A nanobody against a MerR family transcriptional regulator

The starting design is a nanobody that sits with all three CDRs against a MerR family transcriptional regulator from Actinomycetes, covering a loop and the helical surface beside it.

Target sequence: MTTPRYVLARRPGMQLDDFAKRCALHPDMVRRLVALGLVACQQDARGDLRFEPSALLTVGRIQRLRTGLGLNYAAIGLVLDLLDHIEELESDSRRRRASRWTSTS

Starting nanobody: QGQLVESGGGLVQPGGSLRLSCADAGSTFFRYNLAWYRQAPGKERELVARILPAGDTTYADFVKGRFTISRDNAKSTLYLQMNSLKPEDTAMYYCARKPAANENAPPYWGQGTRVTVSA

Here is the predicted structure of the unmutated complex.
Amino acid sequence: MTTPRYVLARRPGMQLDDFAKRCALHPDMVRRLVALGLVACQQDARGDLRFEPSALLTVGRIQRLRTGLGLNYAAIGLVLDLLDHIEELESDSRRRRASRWTSTS
Amino acid sequence: QGQLVESGGGLVQPGGSLRLSCADAGSTFFRYNLAWYRQAPGKERELVARILPAGDTTYADFVKGRFTISRDNAKSTLYLQMNSLKPEDTAMYYCARKPAANENAPPYWGQGTRVTVSA
């Protein structure tokens, strides 16, 4: 027994055409966002792209950065990297606070 | 800024195999074009293989099916499986990453791991 059932049996992820429709984007545009490293996806055994629901939120953020700030995709990539780094630092801060609360006198 | 750490190099006889690993401590591994390069003494650093975020791969002509590049985004690790090694494969091997969204960005390099193929 080596296959985690909950991952494989429940939600294989959205196929490209369905994901693109939900984003109101052409499938080629979604492929471009994946190729630019802006949107995560998985590749199934046949090579087809599969998207988790959280990727919809990422596309929404990309679209808001484009529309609201007029950023090109290279700049959007930088912003997403910085946001990931901020989350990493905030996660570290939460761990330090949890560790400190047990050191009262 | 994450650090790239290569491992798996060593001394091997011709025809042997090695598997190189490159671990990335950063959280944004999936966003990068990743590559293995090599540099033999007195030569320029040259591309061995490249893998894109979606998994598409490119190999240098001298590889001729002997090496396989792969990535495991969940483990933030890049691999190079090297089979049928030849003495001319002797070199320092470097992993590199580069933001896929910015082709003009300079690569970020690892420290390298040495591969020596000798009889």
């Amino acid at each position: 027994m080596t296959t985690p059932r909950y991952v494989l049996a429940r939600r294989p992820g959205m196929q490209l055409d369905d994901f693109a429709k939900r984003c109101a984007l052409h499938p080629d545009m979604v492929r471009r966002l994946v190729a630019l490293g802006l949107v995560a996806c998985q590749q199934d055994a046949r090579g087809d792209l599969r998207f988790e629901p959280s990727a919809l939120l990422t596309v929404g953020r990309i679209q808001r950065l484009r529309t609201g700030l007029g950023l090109n995709y290279a700049a959007i990539g930088l912003v997403l990297d910085l946001l990931d780094h901020i989350e990493e630092l905030e996660s570290d801060s939460r761990r330090r606070r949890a560790s400190r609360w047990t050191s009262t006198s | 800024q994450g650090q790239l750490v290569e491992s798996g190099g060593g001394l091997v006889q011709p025809g042997g195999s090695l598997r190189l690993s490159c671990a990335d401590a950063g959280s944004t591994f999936f966003r990068y074009n990743l590559a293995w390069y090599r540099q033999a003494p007195g030569k320029e650093r040259e591309l061995v293989a490249r893998i894109l975020p979606a998994g598409d791969t490119t190999y240098a002509d001298f590889v001729k099916g002997r090496f396989t590049i792969s990535r495991d985004n969940a483990k933030s690790t890049l691999y190079l499986q090297m089979n049928s090694l030849k003495p001319e494969d002797t070199a320092m091997y470097y992993c590199a990453r580069k933001p896929a969204a910015n082709e003009n960005a300079p690569p970020y390099w690892g420290q390298g791991t040495r591969v020596t193929v000798s009889a």

Numbering runs sequentially along each chain and follows no antibody scheme. In CDR1, the binder's R31 hydrogen-bonds to the backbone of target loop residues G37 and L38, lies against G37 and L80, and forms a salt bridge with D84. Nearby, binder T28 rests on target D84 and binder F30 on target A40. CDR2 sets P53 against target G37. From CDR3, A100 and A101 lean on target L36, with A101 making a main-chain hydrogen bond to it, while N102 meets target A74.

All structures and shifts in binding described here are computed predictions, unchecked by experiment. Each mutant is made from the best design so far, the incumbent, and compared with it.

1. T28R, in CDR1, is predicted to be neutral. Where threonine only rests on target D84, arginine forms a salt bridge with it and reaches D81, and the backbone of binder A54 gains a hydrogen bond to target Q43. The added contacts bring no evident return, and the starting design remains the incumbent.

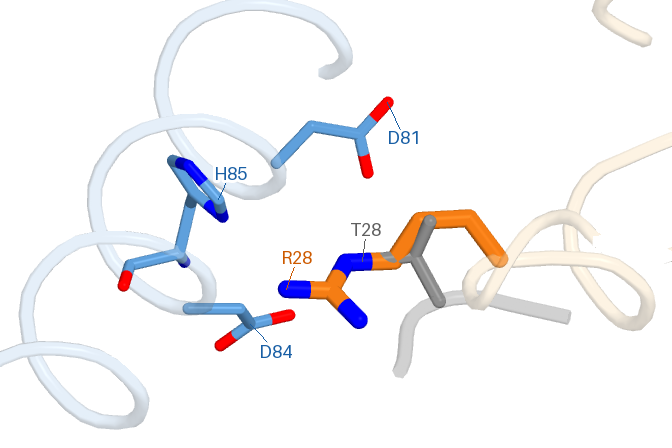
T28R beside target D81, D84 and H85, with the old side chain in gray, the new one in orange and target residues in blue. The close-ups each come from a single predicted structure, whose polar contacts are dashed; the text goes by what most predictions agree on, which may be fewer bonds.

2. T28S gives a better predicted binder. Serine exchanges threonine's simple contact with target D84 for hydrogen bonds to both D81 and D84. Both side chains carry a hydroxyl, so losing the methyl group probably lets it turn toward the carboxylates on this helix. The edit is carried forward.

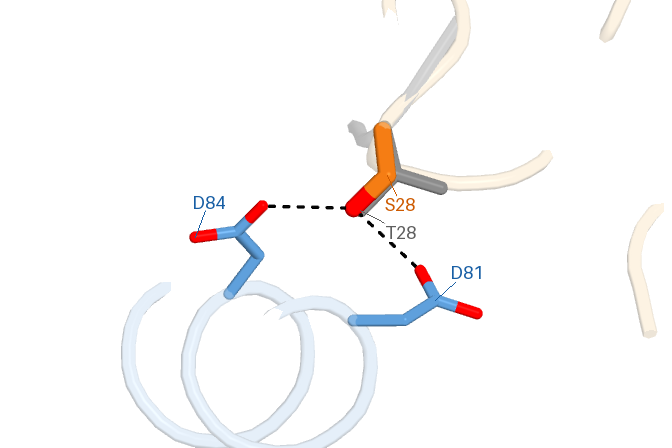
T28S with target D81 and D84.

3. A100L, in CDR3, is predicted to diminish binding sharply. Alanine fits against target L36, whereas with leucine the nanobody cannot be placed reliably. A lack of room for the larger side chain is plausible, though the uncertain structure cannot show it.

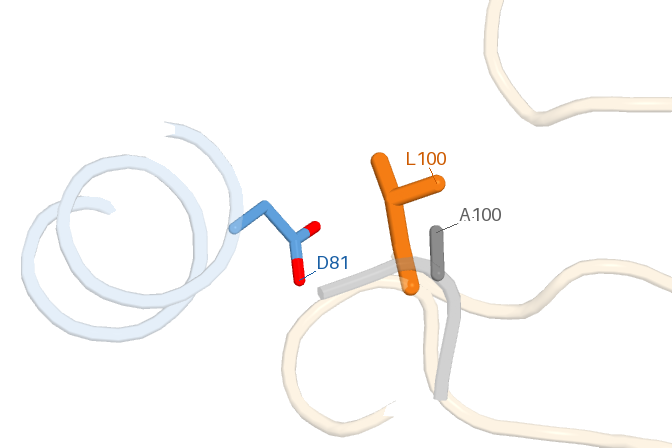
A100L near target D81, with the old binder overlaid on the new pose.

4. R31I, in CDR1, is much less likely to bind, by the model. Arginine links the target's backbone at G37 and L38 to D84 on the helix, and isoleucine has neither the charge nor the side-chain donors to do so. No dependable binding orientation emerges for this mutant.

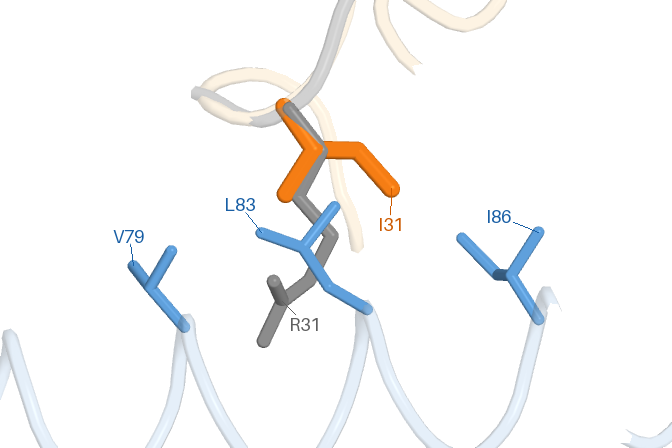
R31I near target V79, L83 and I86, with the old binder superposed on the new pose.

5. A100Y is a far poorer predicted binder. A bulky aromatic ring replaces the methyl group that meets target L36, and the placement of the nanobody again becomes uncertain. Together with the leucine mutant, this suggests a tight size limit in this part of CDR3.

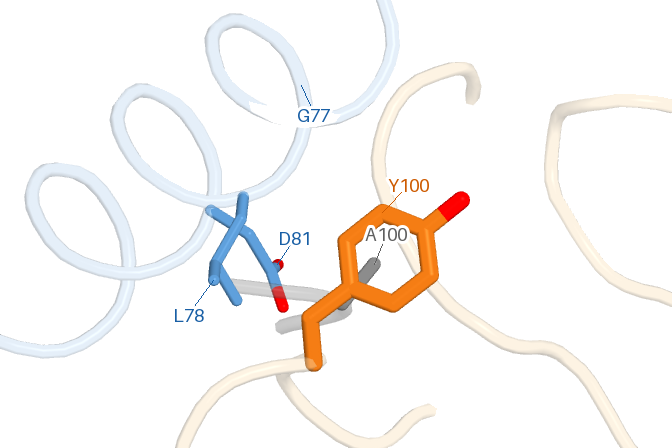
A100Y near target G77, L78 and D81, with the old binder overlaid on the new pose.

6. G55F, in CDR2, is predicted to boost binding. Glycine has no lasting contact here, but phenylalanine spreads over target C41 and the strand residues Q42, Q43 and L49. The newly covered surface apparently outweighs some loosening in CDR3, where A101 loses its packing against target L36 and N102 leaves target A74. The incumbent is now T28S/G55F.

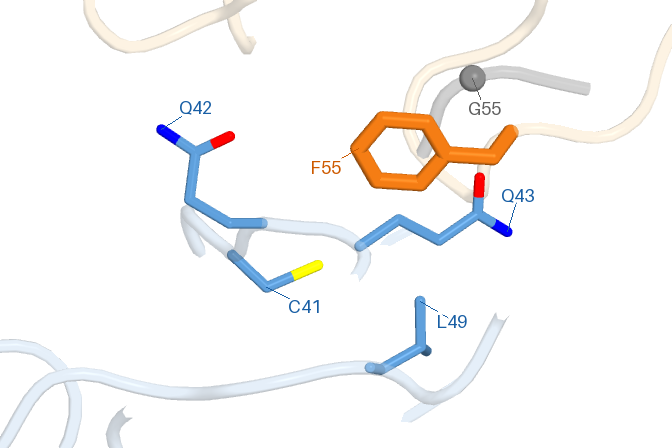
G55F with target C41, Q42, Q43 and L49.

7. L52D, also in CDR2, is predicted to be beneficial. Leucine does not consistently reach the target, and aspartate only grazes its A35. Binder A101 settles back against target L36, while binder F30 and F55 give up contact with target V39 and Q42, respectively. These small changes do not explain the gain, which may come indirectly through the shape of the loop. T28S/L52D/G55F becomes the incumbent.

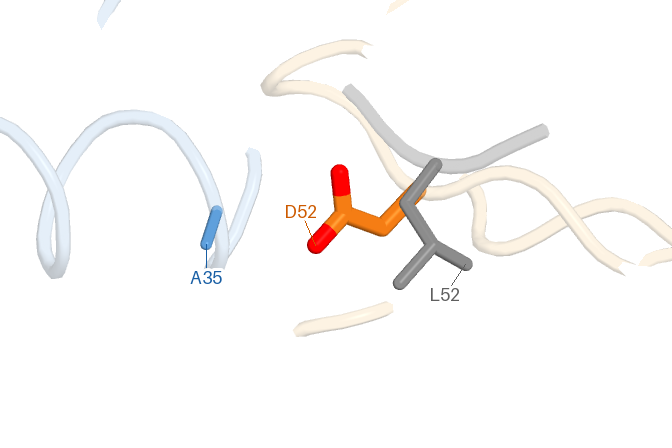
L52D beside target A35.

8. D52V is predicted to be strongly deleterious. Valine lacks even aspartate's faint contact with target A35, and binder A54 comes away from that residue too. Since leucine and valine both do less well than aspartate, a polar or acidic side chain may help hold CDR2 in a useful conformation.

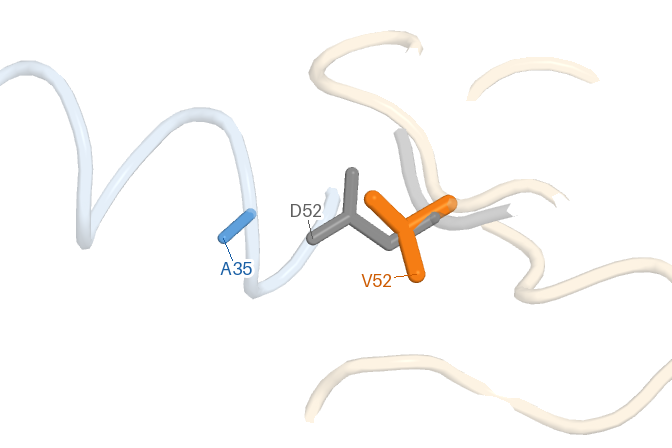
D52V beside target A35.

9. F55R yields a poorer predicted binder. In the incumbent, the ring lies on target Q43 and L49; arginine keeps Q43 but lets go of L49. A flexible, charged side chain is presumably a worse partner for that leucine than a flat hydrophobic ring.

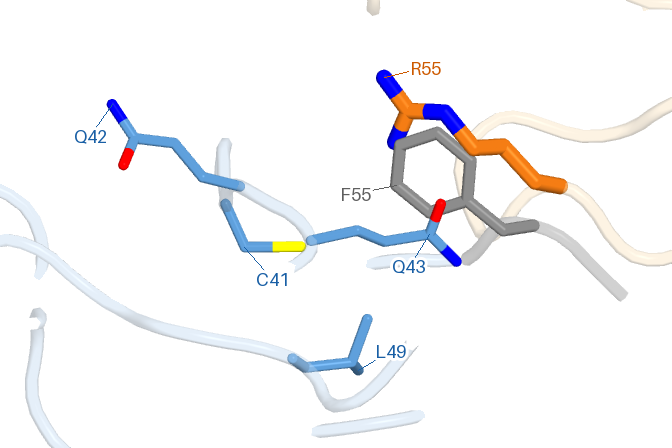
F55R with target C41, Q42, Q43 and L49.

10. S28N leaves predicted binding about the same. In the current incumbent, serine hydrogen-bonds to target D81 alone, and asparagine does likewise. Either compact donor seems to suit this acidic patch, and serine stays.

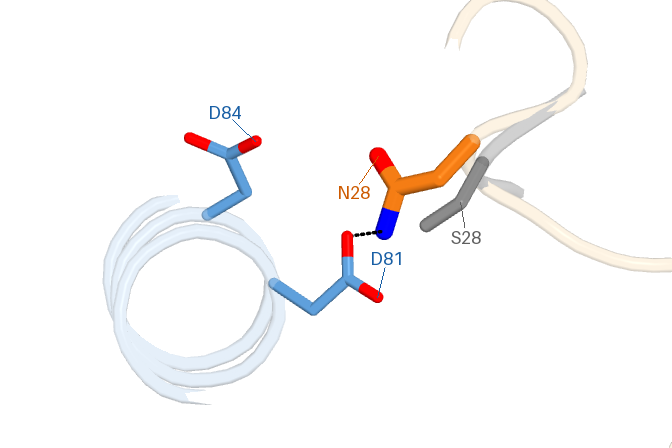
S28N with target D81 and D84.

11. P99R, in CDR3, is about as likely to bind as the incumbent, by the model. Proline makes no persistent contact, while arginine extends to target D81 and forms a salt bridge. As at binder position 28, the ion pair may only repay the cost of desolvating and ordering a long side chain. The edit is not kept.

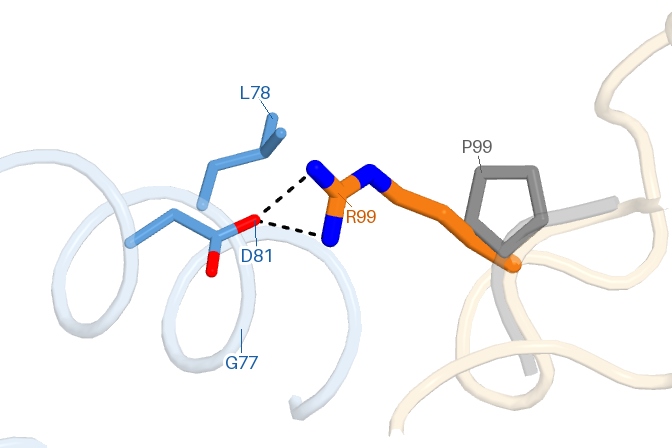
P99R with target G77, L78 and D81.

12. P53T, in CDR2, is predicted to diminish binding greatly. Proline nestles against target A35 and G37; threonine keeps G37 and hydrogen-bonds to the backbone of V34 and A35, but the nanobody shifts. Binder S28 gains a hydrogen bond to target D84, and binder F30 and F55 pick up target V39 and Q42, while binder A54 and A101 lose their packing against target A35 and L36. Proline's rigidity may maintain a fit that matters more than the added bonds.

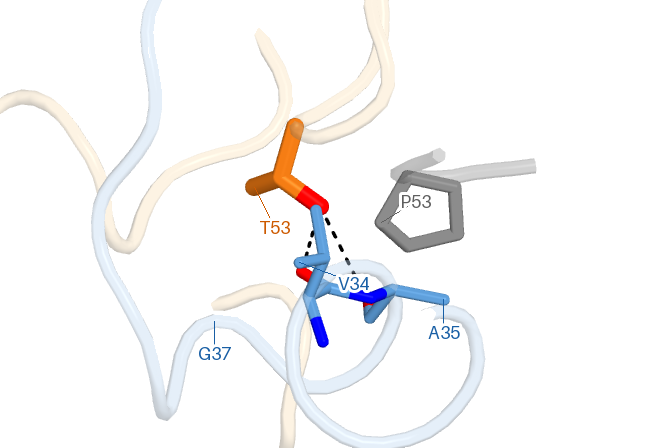
P53T with target V34, A35 and G37.

13. R31Y makes a much poorer predicted binder. Tyrosine lies against target G77, abandoning arginine's hydrogen bond to the G37 backbone, its contact with L80 and its salt bridge with D84. Binder F30 now touches target G37, but this evidently cannot replace the link between the target's loop and helix.

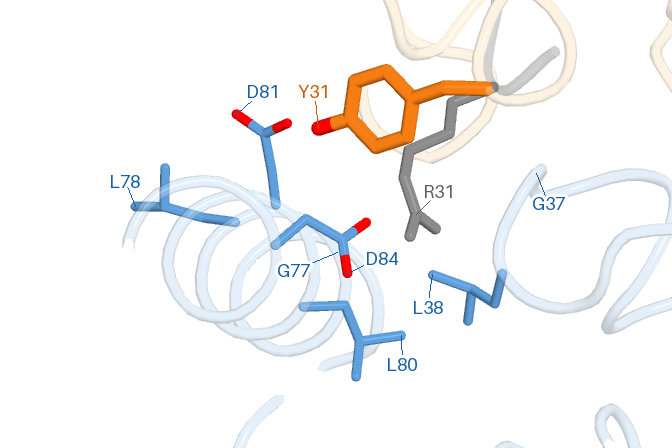
R31Y among target G37, L38, G77, L78, L80, D81 and D84.

14. D56I, in CDR2, is predicted to be neutral. Neither aspartate nor isoleucine engages the target consistently, which probably explains why so large a chemical change matters so little. The incumbent keeps its aspartate.

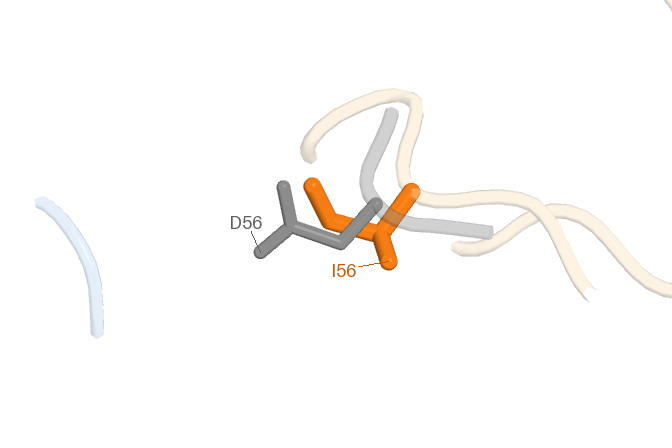
D56I, with no target residue near enough to be drawn.

15. A100P is less likely to bind, by the model. Proline retains target L36 and adds A35, but the neighbouring binder residue A101 loses both its main-chain hydrogen bond and its packing with L36, meeting target A74 instead. The constrained proline backbone may steer CDR3 out of register.

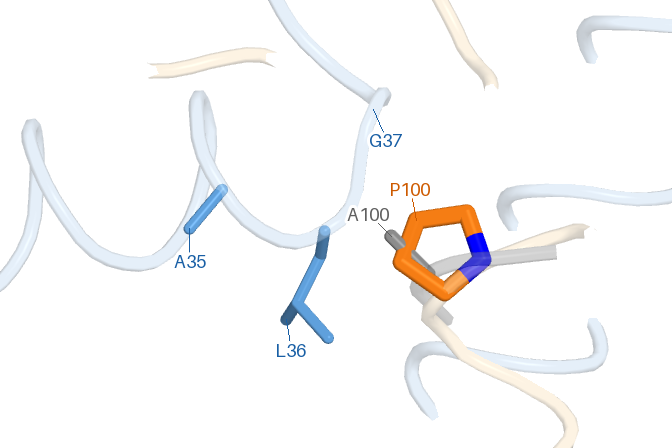
A100P with target A35, L36 and G37.

16. F55V is predicted to be deleterious. Like arginine, valine holds on to target Q43 and loses L49. Hydrophobic character alone therefore seems insufficient, and the reach and breadth of the phenyl ring probably matter as well.

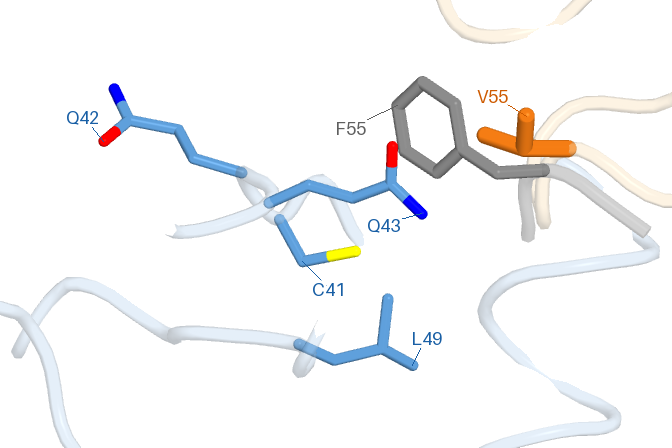
F55V with target C41, Q42, Q43 and L49.

17. R31N is predicted to diminish binding severely. Asparagine finds a hydrogen bond to target D81 but reproduces none of arginine's contacts with G37, L80 and D84. With aliphatic, aromatic and short polar replacements all faring badly, the position appears to need arginine's combination of length, charge and hydrogen-bond donors.

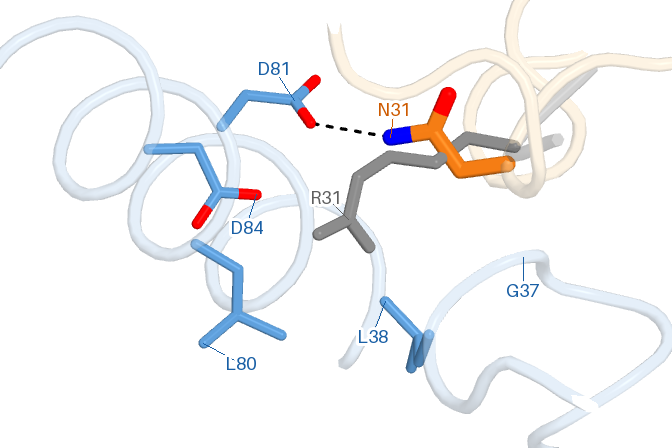
R31N among target G37, L38, L80, D81 and D84.

18. A100M is far less likely to bind, by the model. Methionine still touches target L36, as alanine does, yet binder A101 loses its packing and main-chain hydrogen bond there. Even a flexible side chain, if it is large, seems to hold the CDR3 backbone away from the target.

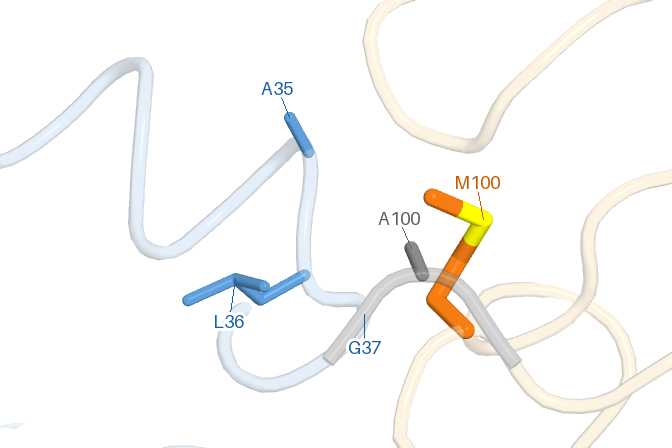
A100M with target A35, L36 and G37.

19. F30D, in CDR1, is a poorer predicted binder. Phenylalanine rests on target A40, whereas aspartate only brushes G37 and A40. A short, charged side chain probably covers this nonpolar stretch of loop too poorly, and the incumbent stands.

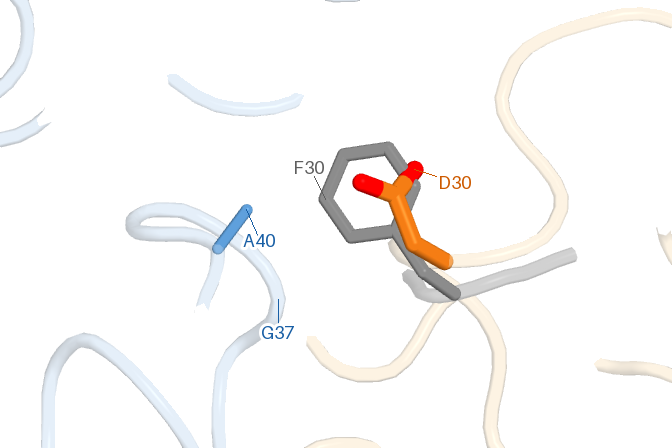
F30D with target G37 and A40.

The best design overall is T28S/L52D/G55F, a far better predicted binder than the starting nanobody, with a confidently modelled interface.

Final nanobody: QGQLVESGGGLVQPGGSLRLSCADAGSSFFRYNLAWYRQAPGKERELVARIDPAFDTTYADFVKGRFTISRDNAKSTLYLQMNSLKPEDTAMYYCARKPAANENAPPYWGQGTRVTVSA

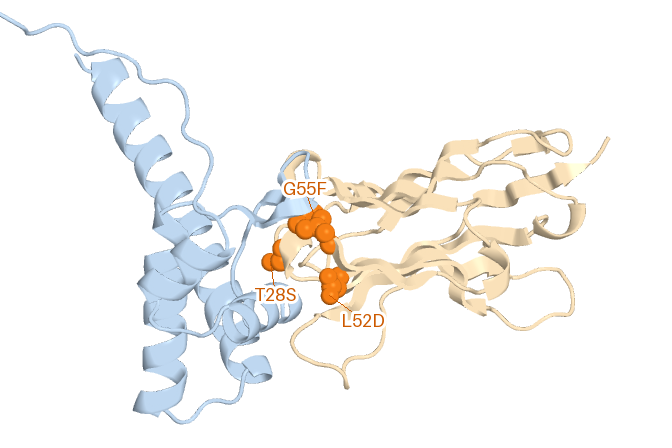
The whole final complex, with the target in pale blue, the binder in pale orange and the side chains that differ from the start as orange spheres.

The predictions favor a binder that grips the target from A35 to A40 while reaching both the acidic helix and the nearby strands. In CDR1, that means arginine at 31 to connect target G37 with L80 and D84, a compact donor such as serine or asparagine at 28 for target D81, and phenylalanine at 30 over target A40. Binder S27 also hydrogen-bonds to target H85, although no mutant tests its importance.

In CDR2, the predictions favor proline at 53 against target A35 and G37, and a broad hydrophobic ring at 55 spanning target Q43 and L49. Aspartate is preferred to leucine or valine at 52, for reasons the contacts leave open, while position 56 tolerates isoleucine. In CDR3, position 100 does best as alanine, apparently because it lets binder A101 keep its main-chain hydrogen bond with target L36.

The edits to avoid, by the model, are those that replace binder R31 or P53, put bulk or proline at 100, restore an aliphatic side chain at 52, or remove the rings at 30 and 55. Extra salt bridges from binder positions 28 and 99 bring no predicted gain, and new hydrogen bonds do not appear to compensate for disturbing the close fit around target A35, L36 and G37.